Student: How does a nanobody grip a surface that mixes exposed aromatic and aliphatic side chains with charges and backbone groups that water already satisfies? The target is an SH3 domain-containing protein from Streptosporangiales.

Target sequence: MRLALNVRRFAVAAAAVTATAGLLPITATAAQAAPAGPVPASAHAAQRLDFRAPGIIIWSEPRKGSVRRGLGYPGQGFESDKVEKHAYYMCDNGLDTEWWYHGRNVGTGVTGWVPACNLTY

Starting nanobody: QVQLVESGGGLVQPGGSLRLSCAASGFTLSDYDNYWVRQAPGKGPEWLSHMNLYLGSTKYTDSVKGRFTISRDNAKNTLYLQMNSLKPDDTAVYYCVAWRSSPPLLEYWGQGTQVTVSS

The predicted pose of the binder on its target:
């Protein structure tokens, strides 16, 4: 069930990682908040998405009917490295798009293309 | 601050009608695709109806086609769902969704309004 509030705004608030910096570990807490880290800390370049429904096809090319590289399931995560406008795609839920995300299923390692209507945050 | 607020739900007898409203603030509904989505107890979300940004056309899933009508009043920035000939199977929480697939992907949901169809 979705919260009544906008998910994007509350996801940001949930990232208050500093609260775990109790007195001890100093330490460990700061590591998670990666202060101004270099390339990995610039993770904002890679958009983290997830699969909208069970069994989402990861395509070899950004078009329906290309080779199916694998499947994605909610909770596995999809780490995108680029987004491009390509062939029109209508998802099973009636959403449609011309925008495709290339990336990797974080849970399985499978790479490929997923239409935007099969992704969510 | 982006917000979608649904209203107009309630208890209704089979065969009855309801009109749901979804008031948007912080953004303009007509800049997005707009949807009504429902979730019945123990079931996954069902995307019922769509107002397509490109064509201004509407689409409906087979379960509601002919009974439900989506519309939008741009001056009030409000989306509507007219529901006629209601059945017990229409019992669910109904959500308003504004969605845009062009990057960055944007998806806004309201809090939902309960519709209960029972004798």
């Amino acid at each position: 069930m979705r919260l009544a509030l906008n998910v994007r705004r509350f996801a940001v608030a949930a990232a208050a990682v500093t609260a775990t910096a109790g007195l001890l570990p100093i330490t460990a807490t700061a590591a998670q908040a990666a202060p101004a880290g270099p390339v990995p800390a610039s993770a904002h370049a890679a958009q983290r998405l997830d699969f909208r429904a069970p069994g989402i096809i990861i395509w070899s090319e950004p078009r329906k009917g290309s080779v199916r590289r694998g499947l994605g399931y909610p909770g596995q995560g999809f780490e995108s490295d680029k987004v491009e406008k390509h062939a029109y795609y209508m998802c099973d839920n009636g959403l449609d798009t011309e925008w495709w995300y290339h990336g990797r299923n974080v849970g399985t390692g499978v790479t490929g293309w997923v239409p935007a209507c099969n992704l969510t945050y | 601050q982006v917000q979608l607020v649904e209203s107009g739900g309630g208890l209704v007898q089979p065969g009855g009608s309801l009109r749901l409203s979804c008031a948007a603030s912080g953004f303009t509904l007509s800049d997005y695709d707009n949807y009504w989505v429902r979730q019945a107890p123990g079931k996954g979300p069902e995307w019922l109806s769509h107002m397509n940004l490109y064509l201004g056309s509407t689409k409906y899933t087979d379960s509601v086609k002919g009974r439900f009508t989506i519309s939008r009043d741009n001056a009030k920035n409000t989306l509507y769902l007219q529901m006629n000939s209601l059945k017990p199977d229409d019992t669910a929480v109904y959500y308003c969704v504004a969605w845009r697939s062009s990057p960055p992907l944007l998806e806004y949901w309201g809090q939902g309004t309960q519709v209960t169809v029972s004798s």

Tutor: It has to cover nonpolar surface while replacing the hydrogen bonds that water gives up. Every structure and outcome here is a computational prediction, not an assay result. Numbering is sequential along each chain, with no antibody scheme.

Student: Take D33G/S101D/S102Y/L105T. Binder Asp33 lies near the target's like-charged Asp96. In the CDR3 loop, Ser101 hydrogen-bonds to target Thr97, Ser102 rests on target Trp99, and Leu105 meets target Leu119 and Tyr121. Is this variant tighter or looser than its parent, the best design so far?

Tutor: Far looser, by prediction. No reliable binding arrangement emerges, so the contacts cannot single out a mutation.

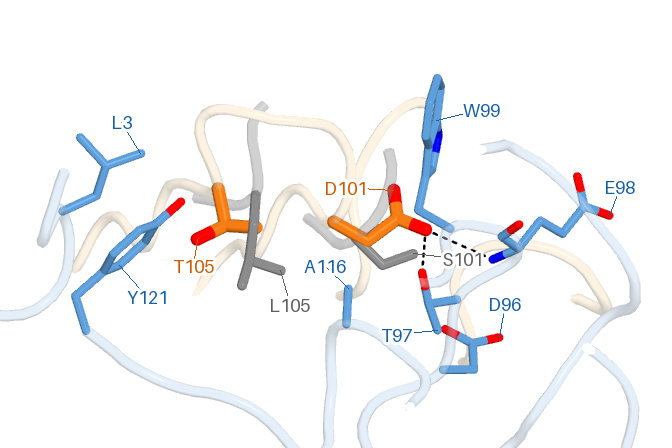
L105T and S101D near target Asp96, Thr97, Trp99 and Tyr121, with old side chains gray, new ones orange and target residues blue. Throughout, dashed lines are the polar contacts of just the one model drawn; the text goes by what most predictions agree on, which may be fewer bonds.

Student: S101A alone removes the hydroxyl that bonds to target Thr97. Keep, cut, or indifferent?

Tutor: Indifferent; predicted binding is flat, so the parent stays. The binder shifts, and its Ala101 lies against target Trp99 with a backbone hydrogen bond to target Tyr101, perhaps offsetting the loss.

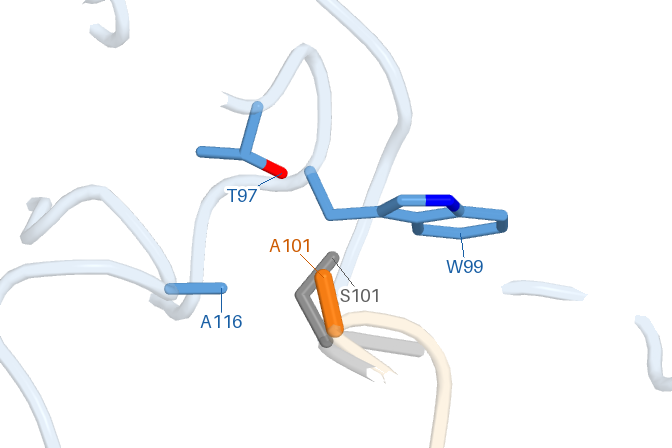
S101A beside target Thr97, Trp99 and Ala116, with the parent overlaid on the new pose.

Student: Binder Asp33 neighbours target Asp96, Tyr35 touches target Leu95, Pro103 covers target Val83 and Trp99, and Tyr108 has no lasting contact. Does D33E/Y35R/P103M/Y108T make a stronger partner?

Tutor: No, a much weaker one is predicted. It finds no dependable placement, leaving the cause unresolved.

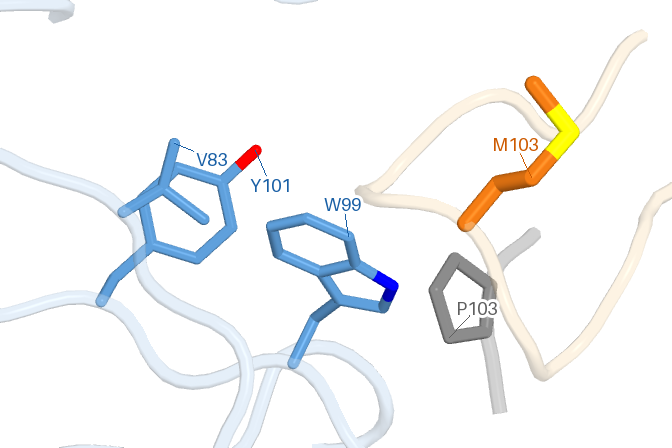
P103M near target Val83, Trp99 and Tyr101.

Student: Binder Glu107 forms a salt bridge with target Arg52 and a hydrogen bond with target Thr120. What is the expected outcome of E107Q?

Tutor: Probably greatly diminished binding, with no convincing complex. Glutamine keeps the size but loses the charge, which suggests that the salt bridge is an anchor.

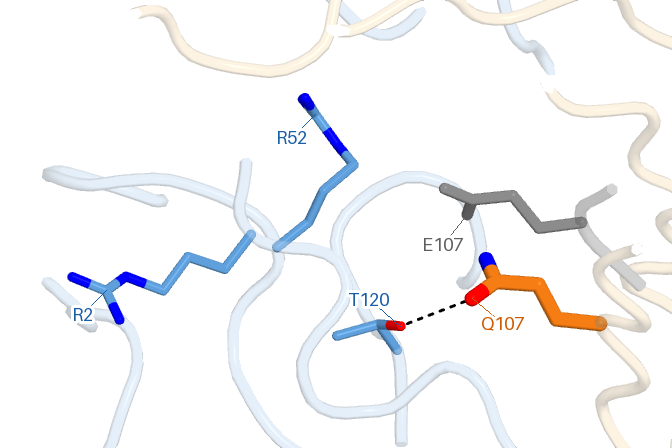
E107Q near target Arg52 and Thr120.

Student: Binder Ser101 bonds to target Thr97, Pro104 grazes target Tyr101 and Tyr121, and Leu105 lies on target Leu119 and Tyr121. Is binding worse after S101A/P104R/L105I?

Tutor: No, it is predicted to be better, and this becomes the parent. Ile105 nestles among target Leu49, Tyr101, Ala116, Leu119 and Tyr121, with backbone hydrogen bonds to target Gln47 and Tyr101. Binder Ala101 and Pro103 also make backbone bonds to that tyrosine, while Arg104 only brushes the surface. The loop seems better seated, though no single mutation can take credit.

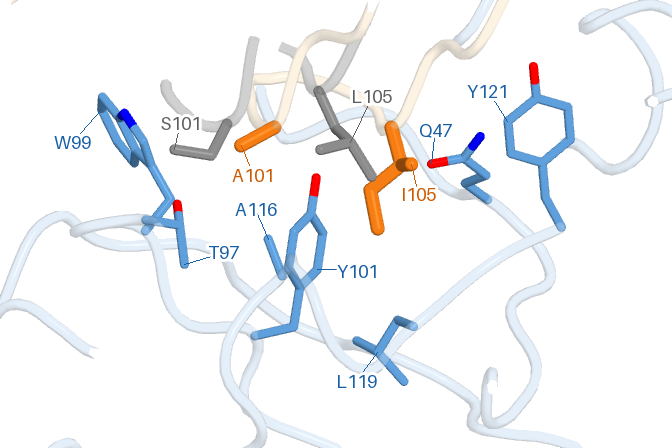
L105I and S101A among target Gln47, Trp99, Tyr101, Leu119 and Tyr121.

Student: Binder Leu106 scarcely reaches target Tyr121. How does L106E affect the bound state?

Tutor: Its computed stability is essentially unaltered, and the parent stays. Glutamate makes the same glancing contact, probably leaving its charge in water.

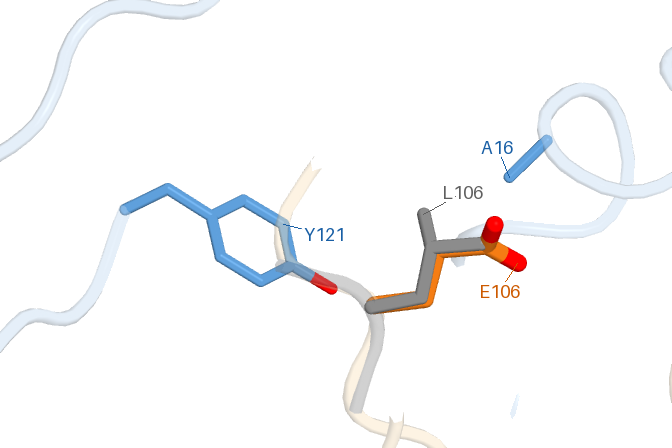
L106E near target Ala16 and Tyr121, with the parent overlaid on the new pose.

Student: Binder Pro103 now has a backbone bond to target Tyr101. Is the P103M variant tighter or looser?

Tutor: Much looser in the prediction, with no settled pose. Proline's ring restricts the backbone, so it may hold CDR3 in a shape that methionine cannot maintain.

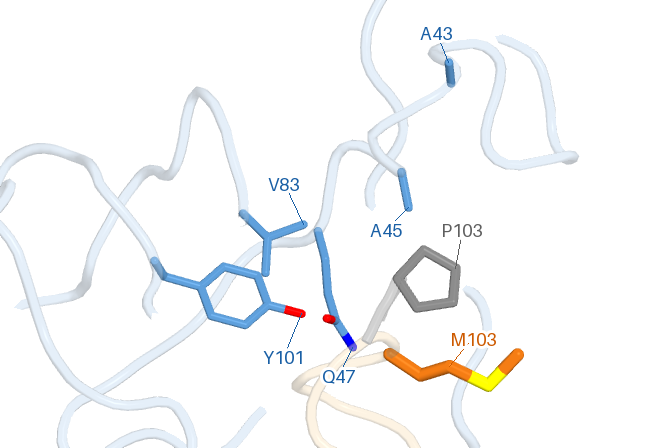
P103M overlaid on the parent's pose, near target Gln47, Val83 and Tyr101.

Student: Binder Tyr54 has no regular partner, Lys59 bonds to target Tyr88 and Asp96, Ser102 touches target Trp99, and Pro103 bonds to target Tyr101. What is your call on Y54W/K59L/S102L/P103F?

Tutor: Cut; predicted binding worsens sharply, with no trustworthy pose. Losing the proline could be enough, though removing lysine's salt bridge may contribute.

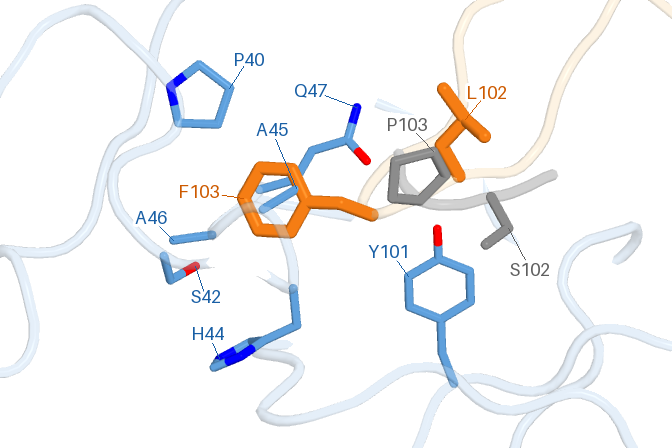
P103F and S102L overlaid on the parent's pose, near target His44, Gln47 and Tyr101.

Student: Binder Ala101 sits against target Trp99 and bonds to target Tyr101. Does A101V give the target a stronger partner?

Tutor: No, a weaker one, as modelled. Valine contacts target Trp99 and Ala116, but the binder moves, losing hydrogen bonds from Lys59 to target Tyr88 and from Ile105 to target Gln47. Branching so near the backbone may push the loop out of place.

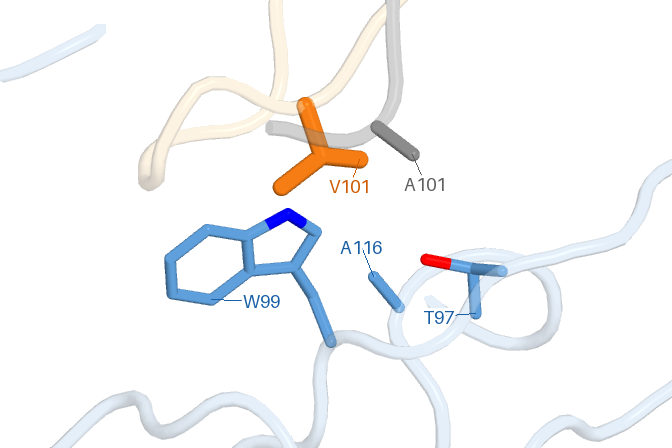
A101V beside target Thr97, Trp99 and Ala116, with the parent overlaid on the new pose.

Student: Binder Leu53 and Tyr54 make no consistent contact, Ser102 meets target Trp99, and Leu106 skims target Tyr121. What should I expect from L53K/Y54S/S102A/L106E?

Tutor: Probably improved binding, and all four mutations pass into the new parent. Ala102 still touches target Trp99, Glu106 remains peripheral, and Lys53 and Ser54 find no steady partner. The pose shifts, but the contacts do not explain the gain.

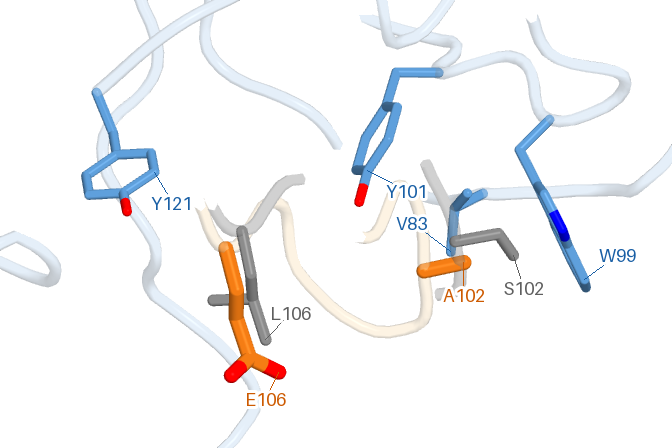
S102A and L106E near target Val83, Trp99, Tyr101 and Tyr121, with the previous parent overlaid on the new pose.

Student: A101D puts a charge where binder Ala101 meets target Trp99. Does it bind worse?

Tutor: No, about the same by prediction, so alanine stays. Aspartate keeps the backbone bond to target Tyr101 and adds a hydrogen bond to target Thr97, which may repay the cost of partly burying a charge.

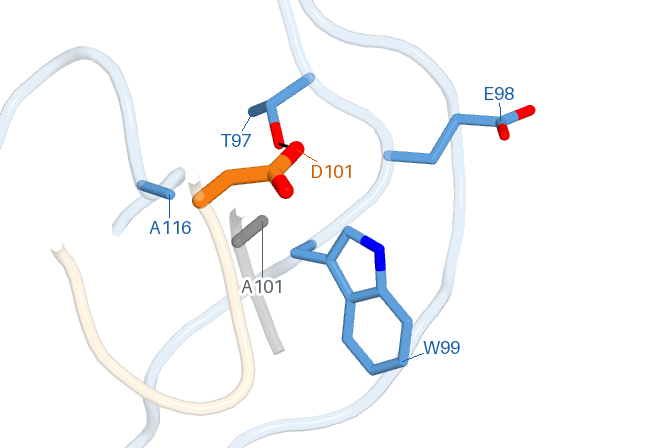
A101D beside target Thr97, Glu98, Trp99 and Ala116.

Student: Binder Asp33 is still near target Asp96, Ala101 and Ala102 lie on target Trp99, and Glu106 grazes target Tyr121. What does D33Y/A101P/A102L/E106K do to the bound state?

Tutor: It is strongly destabilised in the model. Tyr33 gains a hydrogen bond to target Thr97, but Lys59 loses its salt bridge to target Asp96, and Pro103 its backbone bond to target Tyr101. Those losses plausibly outweigh the gain.

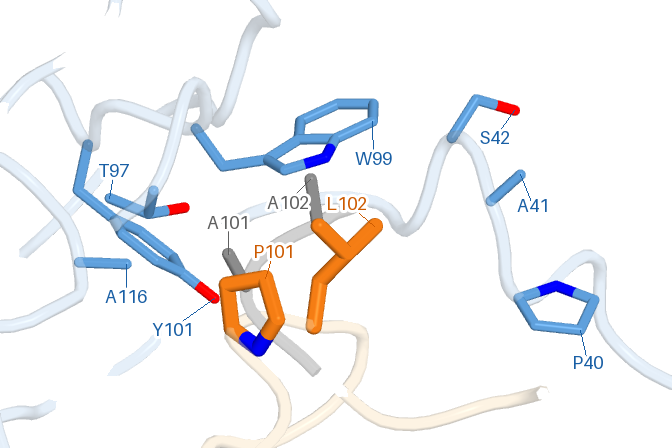
A101P and A102L near target Thr97, Trp99 and Tyr101.

Student: D33A/A101L/A102I/I105D changes that same aspartate and both alanines, plus binder Ile105, which sits among target Tyr101, Ala116, Leu119 and Tyr121. Tighter or looser?

Tutor: Predicted to be far looser. The binder adopts a different pose, with Ala33 on target Tyr121 and Asp105 lacking any stable contact. A carboxylate probably suits the nonpolar patch poorly, although the enlarged residues may also displace the loop.

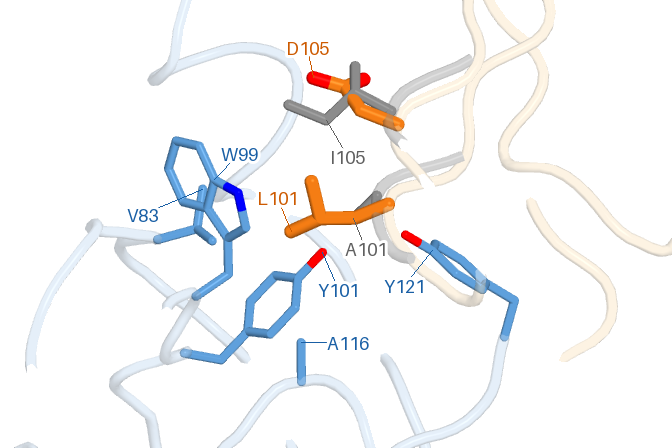
I105D and A101L near target Trp99, Tyr101, Ala116 and Tyr121, with the parent overlaid on the new pose.

Student: Binder Glu106 only brushes target Tyr121. Is E106S one to keep or cut?

Tutor: Indifferent; computed binding is flat, and glutamate stays. Serine is equally peripheral. Binder His50 gains a hydrogen bond to target Asp96 while Ile105 loses one to target Tyr101, so such adjustments may cancel.

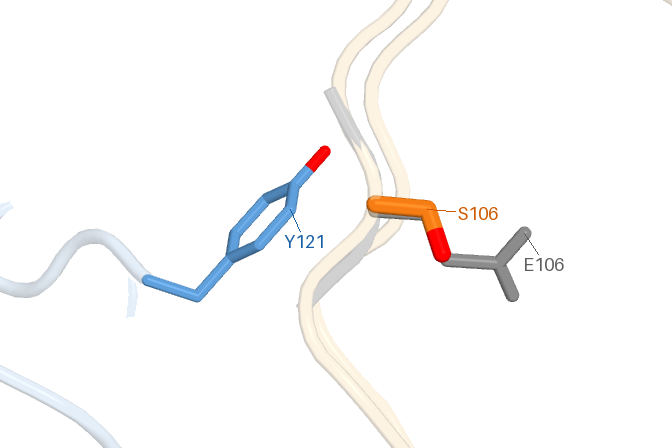
E106S beside target Tyr121.

Student: Binder His50 grazes target Asp96, Lys59 bonds to target Tyr88 and Asp96, Pro103 bonds to target Tyr101, and Arg104 leans on target Gln47. Would H50N/K59H/P103N/R104H be a stronger partner?

Tutor: No, a far weaker one is expected. Asn103 and His104 make backbone bonds to target Gln47 and Tyr101 respectively, but binder Ala101, Ile105 and Glu107 lose existing ones, and His59 has no steady partner. Rearranged backbone pairing and the missing salt bridge could both matter.

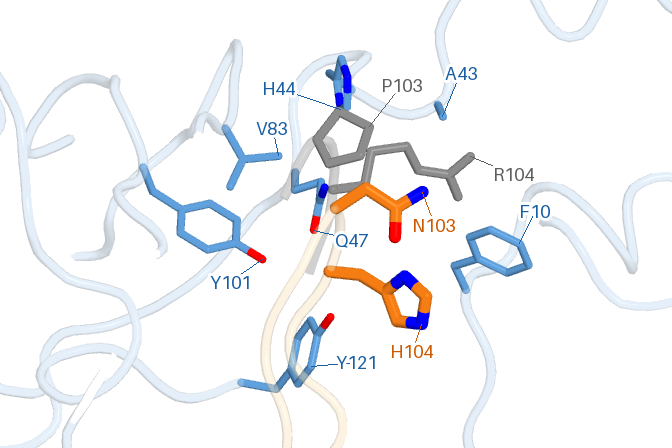
R104H and P103N near target Gln47, Val83, Tyr101 and Tyr121.

Student: Binder Tyr35 rests on target Leu95. What is the expected outcome of Y35R alone?

Tutor: Probably improved binding, making this the parent. Arg35 keeps the contact with target Leu95 and adds a hydrogen bond to the backbone of target Asn93. Its long stem apparently supplies packing while its tip reaches a carbonyl. The earlier loss with a variant containing Y35R therefore probably reflects the accompanying mutations or the different parent.

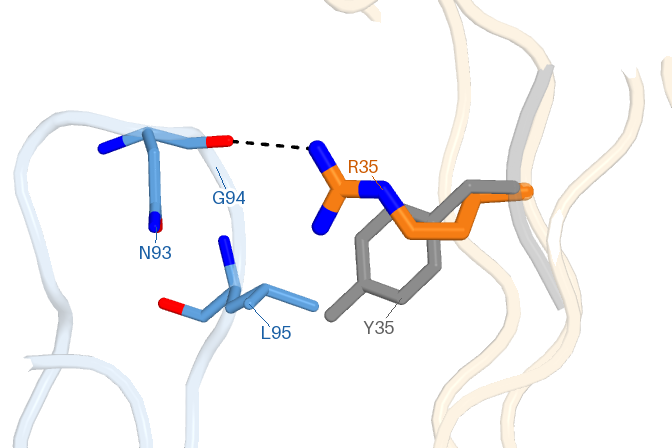
Y35R beside target Asn93, Gly94 and Leu95, with the previous parent overlaid on the new pose.

Student: Binder Ala102 touches target Trp99, Arg104 target Gln47, Ile105 the patch around target Leu119, and Tyr108 target Ala31. Is binding worse after A102G/R104V/I105M/Y108W?

Tutor: Yes, much worse by prediction. Met105 still reaches the patch and Trp108 meets the target's N-terminal segment, but Gly102 no longer covers target Trp99, Val104 makes only light contacts, and binder Asn52 loses a hydrogen bond to target Asp96. A more flexible loop may be part of the cause.

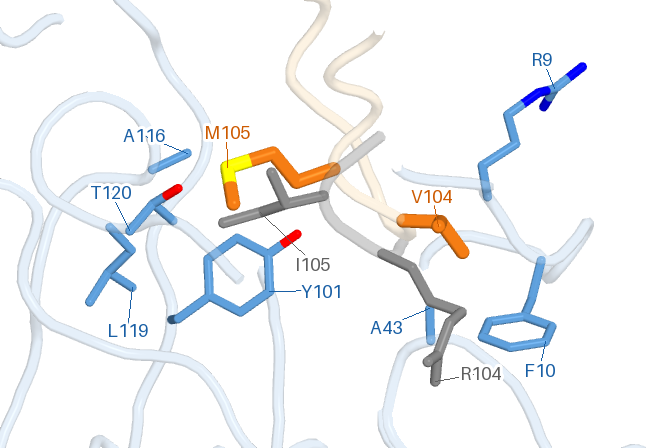
I105M and R104V near target Tyr101, Ala116, Leu119 and Thr120.

Student: Binder Asp33 neighbours target Asp96, Ala101 and Ile105 make backbone bonds to target Tyr101, and Tyr108 touches target Ala31. How would you characterise the bound state after D33Y/A101P/I105P/Y108T?

Tutor: Severely destabilised, as computed, with no credible pose. Proline lacks an amide hydrogen and restricts the chain, so it could disrupt backbone pairing here, but its effect is not isolated.

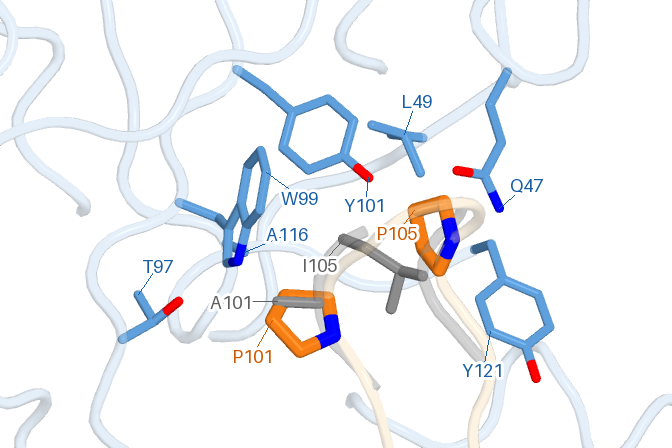
I105P and A101P overlaid on the parent's pose, near target Gln47, Trp99, Tyr101 and Tyr121.

Student: Which design comes out best overall?

Tutor: The one carrying Y35R/L53K/Y54S/S101A/S102A/P104R/L105I/L106E, which is predicted to bind far better than the start, with a confidently modelled interface.

Its sequence: QVQLVESGGGLVQPGGSLRLSCAASGFTLSDYDNRWVRQAPGKGPEWLSHMNKSLGSTKYTDSVKGRFTISRDNAKNTLYLQMNSLKPDDTAVYYCVAWRAAPRIEEYWGQGTQVTVSS

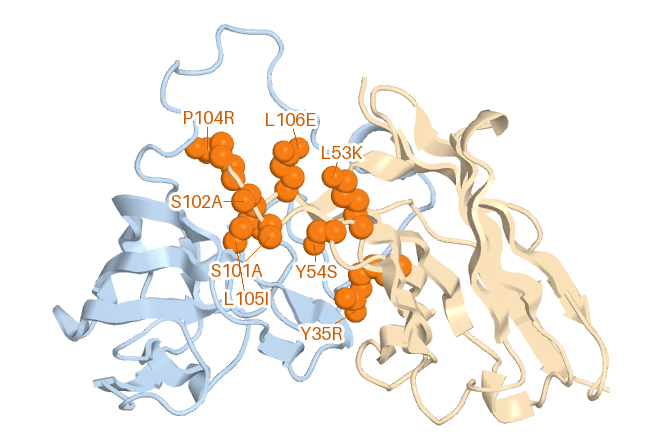
The whole final complex, with the target pale blue, the binder pale orange and side chains that differ from the start as orange spheres.

Student: So what does this target want from a binder?

Tutor: The predictions favor a CDR3 that makes backbone hydrogen bonds to target Gln47, Tyr101 and Tyr121. They favor proline at binder position 103, probably for shape, a nonpolar residue such as isoleucine at 105, and a negative charge at 107 facing target Arg52. Against target Trp99, alanine suits binder positions 101 and 102; position 101 also tolerates serine or aspartate, but valine fares worse. Binder position 106 accepts nonpolar, polar or acidic side chains.

Outside that loop, they favor arginine at binder position 35, reaching across target Leu95 to the backbone of target Asn93. Binder Lys59 seems worth keeping opposite target Asp96, though it is never changed alone. The clearest things to avoid are replacing binder Pro103 and neutralising Glu107. On the weaker evidence of combined mutations, the predictions also disfavor bulky residues at binder position 102 and aspartate or proline at 105.